# A minibinder interface with a cytotoxic domain protein

The target is the cytotoxic domain protein of Carbonactinospora thermoautotrophica.

Target sequence, possibly a single domain: MVLDDEPPAEAEPKKERVKPDCTKADAKFWKSPRPFRGKYKADGERVYYWDYTHNDLEVFDMNGKHLGSAHPDTGEMIKGPKGYRIRL

Starting minibinder: SFARNKRAFARLYPLLTPEERAEYERAVARGLRENPGLSKEDREDYPYIEFFFMIHKVKKRRAAQ

Predicted structure:
């Protein structure tokens, strides 16, 4: 007997190229890190910057190496590293 | 609000040299000067954010010696 002839559809992950739609004022995760050195925020392990072009967070390690982009409301990484650094 | 960070500060700040402490204090002062619109809570927490970066820098610097 066939119990399931089609597995649940995997998320259509890359069809979603629309930028996050949360605002800077309301983004839940963005509220947790603290203001740091001008336009950044930090939490003692990571540095965050709000990217107005993509409406997401650029995430850096303590050396300034880009780790990727995170969703501002959830903090989940949504893009991988771009191989650049910022000066901290 | 930074209880863990404050405990780390109390433990590690005395281990810095006088020159490292001075460097840290200058970084804090500059950061606060450059961010004049911080809330009271954010101004109170700022030294502990800078401290983690200072410790990271010192650790790298000493490892390179």

Every structure and outcome here reflects a computed view of the interface, not a laboratory measurement.

## The strand at target R34 and F36

Introduce I49T into the binder and what you get is a decline in predicted binding. In the starting design, I49 sits on helix 3 and rests against target R34 and F36, while the mutant cannot be placed on the target with confidence. Threonine is shorter and carries a hydroxyl, so it probably covers the aromatic ring and the arginine's hydrocarbon stem less well. The starting design remains the best design so far.

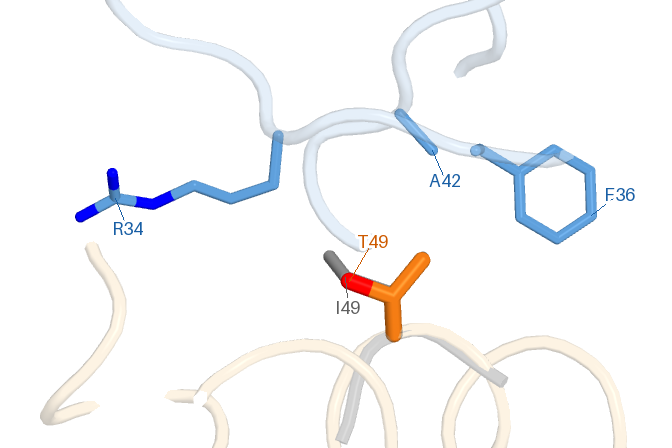
I49T beside target R34, F36 and A42, with the old side chain in gray, the new one in orange and target residues in blue. Each close-up shows one of several predicted models, with close polar atoms joined by dashes; the discussion ignores those that don't recur across predictions.

Incorporating F2Q is predicted to reduce affinity. F2, on binder helix 1, lies against target R34, and no dependable pose emerges with glutamine there. A polar amide may be a poor substitute for a nonpolar side chain here, since it is costly to remove from water. The edit is dropped.

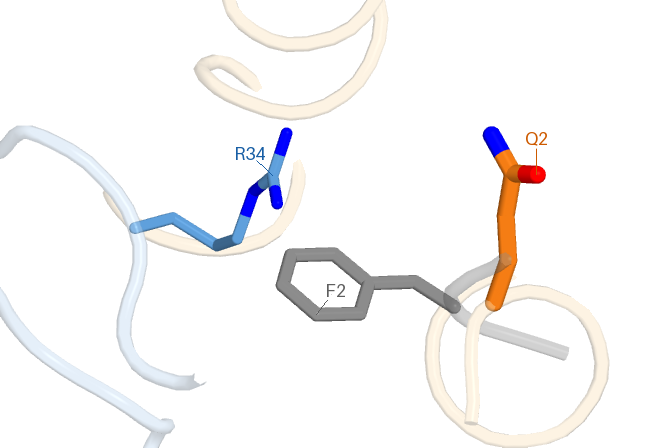
F2Q beside target R34, with the mutant laid onto the earlier design's pose.

## The loops at target N63 and G38

With H56V, the binder is expected to hold the target less firmly. H56, on binder helix 3, leans on target M62 and forms a hydrogen bond with N63. The mutant's contacts are uncertain, but a valine side chain is short and cannot form that bond, which may account for the loss.

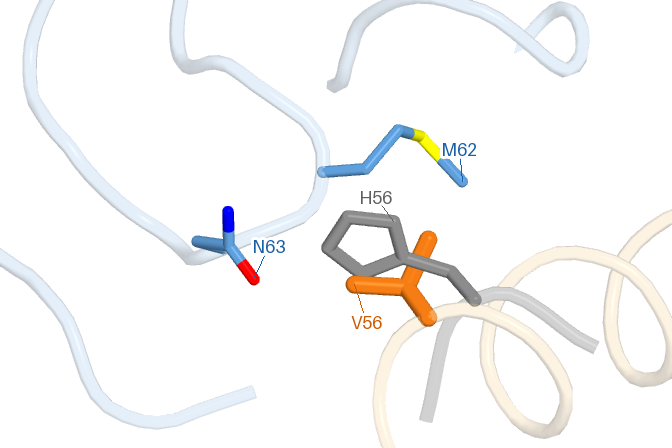
H56V with target M62 and N63.

Introduce H56R and the result is weaker modelled binding. Arginine can donate hydrogen bonds, yet no clear arrangement replaces the histidine's contacts with target M62 and N63. Its length and charge may be ill suited to a site that a compact ring fits. The binder keeps H56.

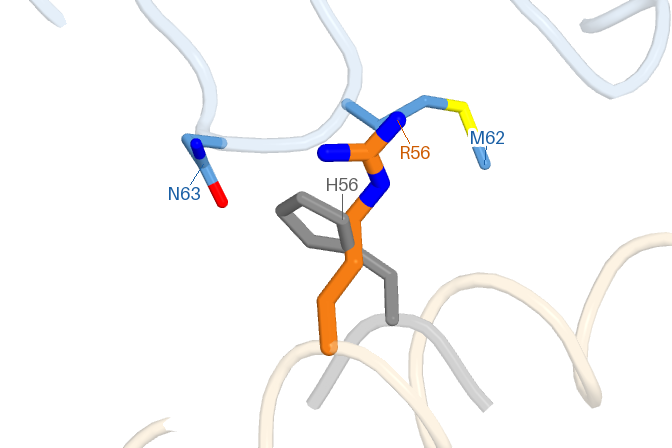
H56R with target M62 and N63.

Incorporating N35D lowers predicted affinity. N35, in a binder loop, touches target G38 and hydrogen-bonds to its backbone, whereas the mutant's placement is unresolved. Aspartate has nearly the same shape, but it trades the amide's hydrogen-bond donor for a negative charge, and either change could be responsible. N35 stays.

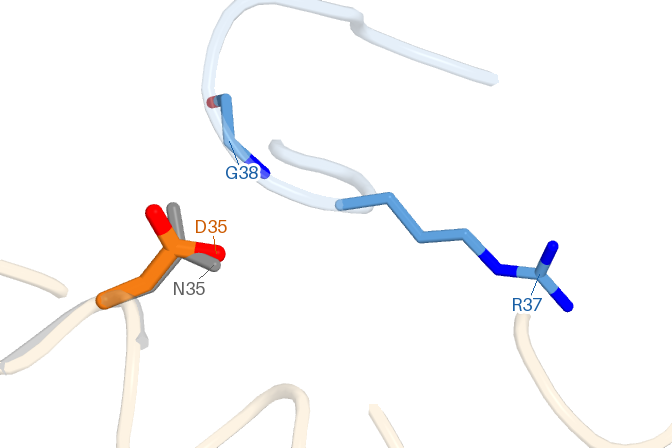
N35D near target R37 and G38, superimposed on the earlier design's pose.

## The binder face over target F36 and M62

With I49E, the modelled binder grips the target less firmly than the starting design does. The isoleucine's packing against target R34 and F36 gives way to an uncertain pose. Glutamate could in principle pair with R34, but the cost of burying a carboxylate beside F36 probably outweighs any such gain. As with threonine, polarity seems unwelcome here.

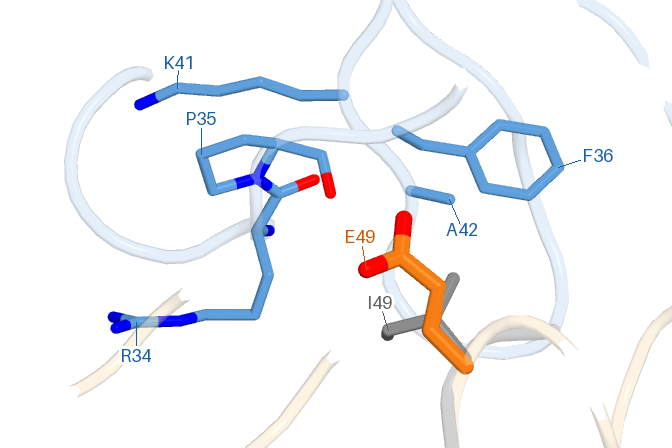
I49E among target R34, P35, F36, K41 and A42, laid onto the earlier design's pose.

Introduce H56L and what you get is a drop in computed binding. Leucine is a plausible partner for the nonpolar target M62, but it has nothing to replace the histidine's hydrogen bond to N63. The mutant has no trustworthy pose to inspect, though the outcome suggests that hydrophobic bulk alone is not enough.

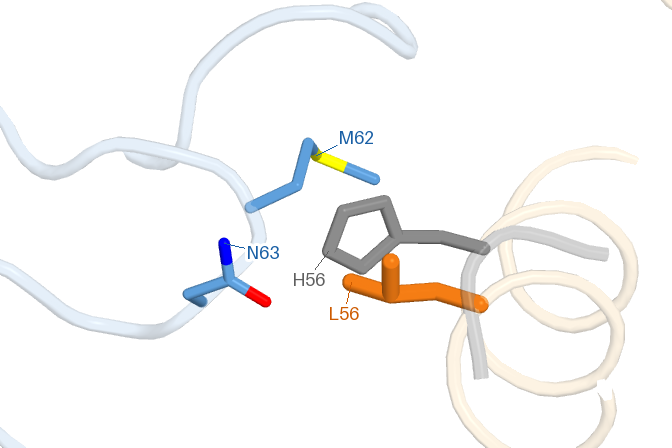
H56L with target M62 and N63.

Incorporating F53H is expected to reduce affinity. F53, on binder helix 3, nestles in a hydrophobic patch formed by target F36, A42, V47, M62 and L88. Histidine keeps a flat ring, but a smaller and more polar one, and its nitrogens would probably find no partners among these side chains. How the mutant sits is unclear, and the starting design is still the best design so far.

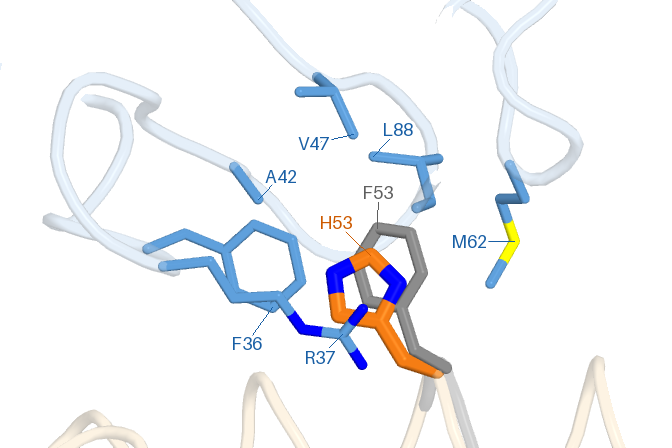
F53H among target F36, A42, V47, M62 and L88, overlaid on the earlier design's pose.

## Around target R34 and R37

With F2M, the binder is predicted to hold the target more firmly. The phenylalanine rests against target R34, whereas the methionine only grazes it, so the local contact does not explain the gain. Elsewhere, binder I49 picks up a contact with target D43. One reading is that methionine, unlike glutamine, keeps the position nonpolar, while its flexibility lets the helices settle differently. F2M is carried forward, and this mutant becomes the best design so far.

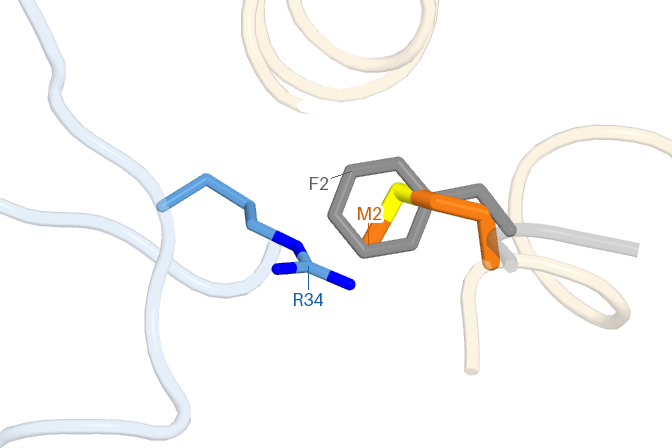
F2M beside target R34.

Introduce E41R into the F2M design and what you get is a steep decline in predicted binding. In that design, E41 on binder helix 3 forms a salt bridge with target R34. Reversing the charge removes the attraction and probably sets one arginine against another, consistent with the lack of a convincing pose for the mutant. E41 is retained.

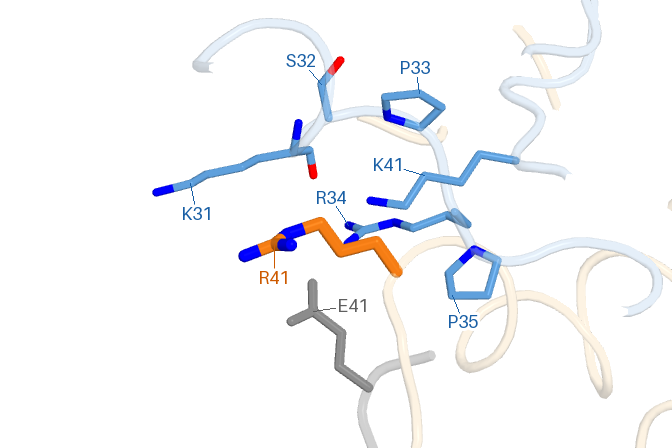
E41R near target K31, S32, P33, R34, P35 and K41, laid onto the earlier design's pose.

Incorporating E50D sharply reduces modelled affinity. E50, also on binder helix 3, makes a salt bridge with R37 in a target loop. Aspartate keeps the charge but is shorter by a methylene group. The mutant's contacts cannot be read reliably, but reach is the likely problem, since a salt bridge depends on where the charge is held. The edit is set aside.

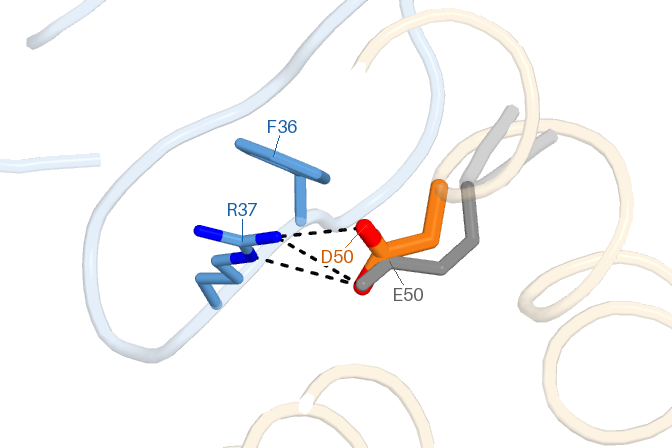
E50D with target F36 and R37.

## Along binder helix 3

With I49N, the binder is expected to hold the target far less firmly. In the best design so far, I49 fits against target R34, F36, A42 and D43, and with asparagine the complex is poorly defined. An amide probably gives up its bonds to water for little return on this surface, in keeping with the other polar replacements at this position.

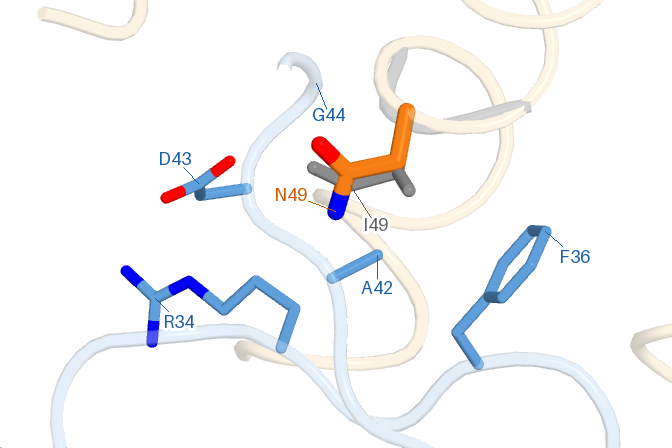
I49N among target R34, F36, A42, D43 and G44, superimposed on the earlier design's pose.

Introduce H56Q and the result is a large loss of predicted binding. Glutamine can often mimic a histidine's hydrogen bonding, but here it yields no secure counterpart to the contacts with target M62 and N63. The rigid ring may matter because it offers a packing surface and a well-aimed polar atom at once.

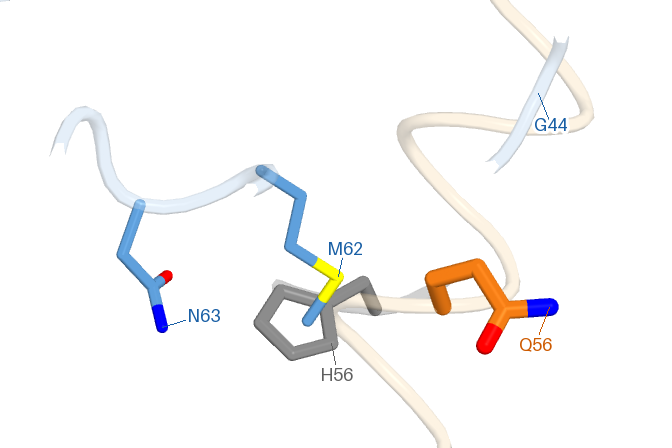
H56Q with target G44, M62 and N63.

Incorporating H56R, this time alongside F2M, is predicted to reduce affinity greatly. In the best design so far, the histidine still meets target M62 and bonds to N63, and arginine again leaves the pose in doubt. A loss in both backgrounds suggests a local mismatch that the edit on helix 1 does not relieve.

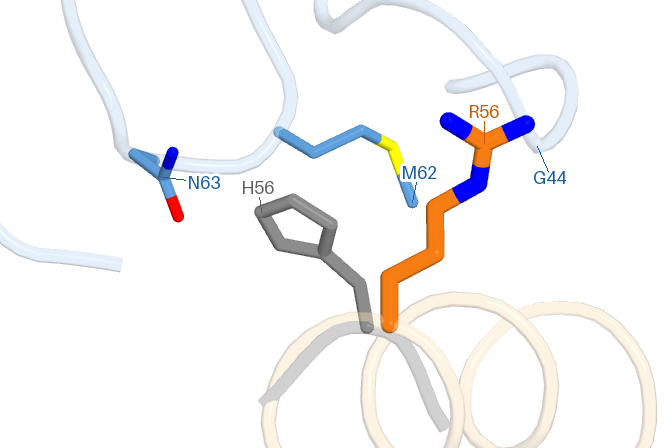
H56R with target G44, M62 and N63.

With I49T added to the F2M design, the modelled hold on the target is much weaker. The isoleucine's contacts with target R34, F36, A42 and D43 cannot be confirmed for threonine. Both side chains branch at the beta carbon, so the difference more likely lies in size and nonpolar surface.

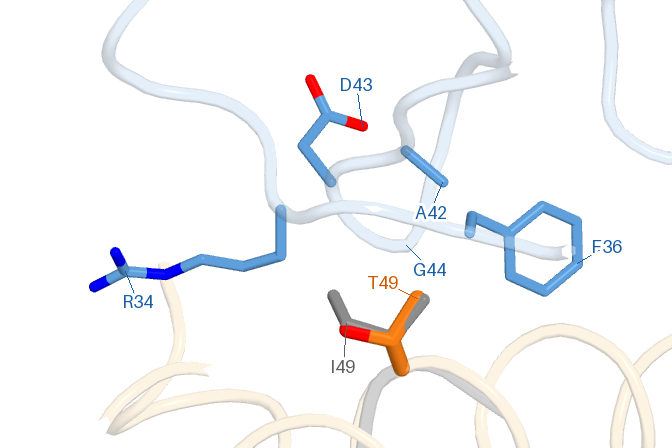
I49T among target R34, F36, A42, D43 and G44, overlaid on the earlier design's pose.

Introduce D45R and what you get is a sharp fall in computed binding. Binder D45 forms a salt bridge with target R34, a helical turn from binder E41, and the mutant finds no well-supported position on the target. As with E41R, the likely cause is repulsion in place of attraction. The design carrying F2M alone remains the best design so far.

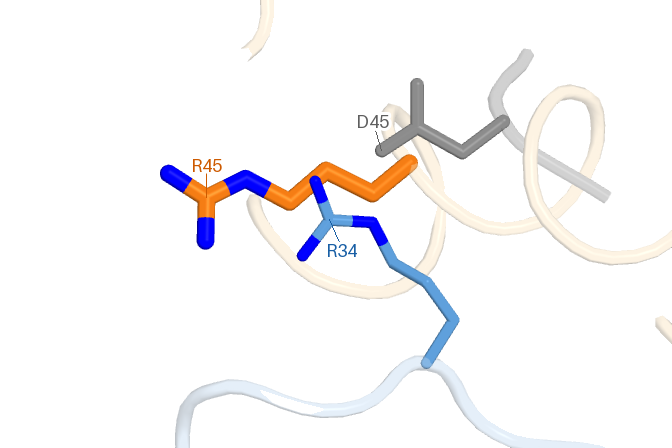
D45R beside target R34.

Incorporating F52M is predicted to boost affinity greatly. At this helix 3 position, both phenylalanine and methionine lie against G44 in a target loop, so the contact itself does not account for the difference. The changes appear elsewhere: binder N5 gains a hydrogen bond to the backbone of target D43, binder E41 now packs against target R34, and binder I49 loses its contact with target D43. Glycine leaves the backbone exposed, and a slender, flexible methionine may follow that surface better than a rigid ring, letting the binder seat itself more favorably. The edit is kept.

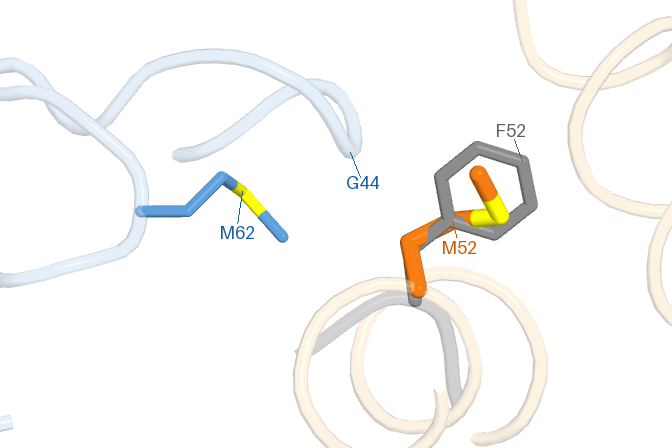
F52M with target G44 and M62.

## The interface as a whole

The best design overall carries F2M and F52M, and its predicted binding is far better than that of the starting design. Its interface is modelled with confidence.

Final minibinder: SMARNKRAFARLYPLLTPEERAEYERAVARGLRENPGLSKEDREDYPYIEFMFMIHKVKKRRAAQ

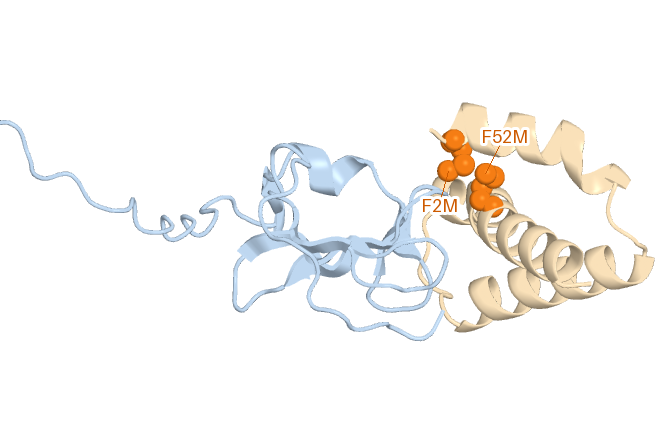
The whole final complex, with the target in pale blue, the binder in pale orange and the side chains changed by F2M and F52M as orange spheres.

The predictions favor a binder whose helix 3 lays a nonpolar face across target F36 and its neighbors. Binder F53 covers the patch of target F36, A42, V47, M62 and L88, with binder I49 alongside and binder Y46 also meeting F36. Polar replacements fare poorly at both 49 and 53, even when they resemble the original in shape.

Beside that face, the predictions favor acidic side chains opposite the target's arginines. Binder E41, D42 and D45 form salt bridges with target R34, and binder E50 pairs with target R37, apparently needing the full length of glutamate. At the target's M62 and N63 loop, histidine at binder position 56 is preferred to valine, leucine, glutamine and arginine, and binder K60 adds a hydrogen bond to N63. Binder R4 against target E45 and binder L38 against target P35 also belong to the modelled interface, although they, like binder D42, Y46 and K60, are untested by any edit.

Methionine is favored over phenylalanine at binder position 2, next to target R34, and especially at position 52, over target G44. This suggests that these sites suit flexible nonpolar side chains. Asparagine is preferred to aspartate at binder position 35 in the starting design, though that residue is not among the final contacts. Above all, the predictions argue against adding polarity at binder positions 2, 49 and 53, placing positive charge opposite target R34, shortening binder E50 and giving up the ring of binder H56.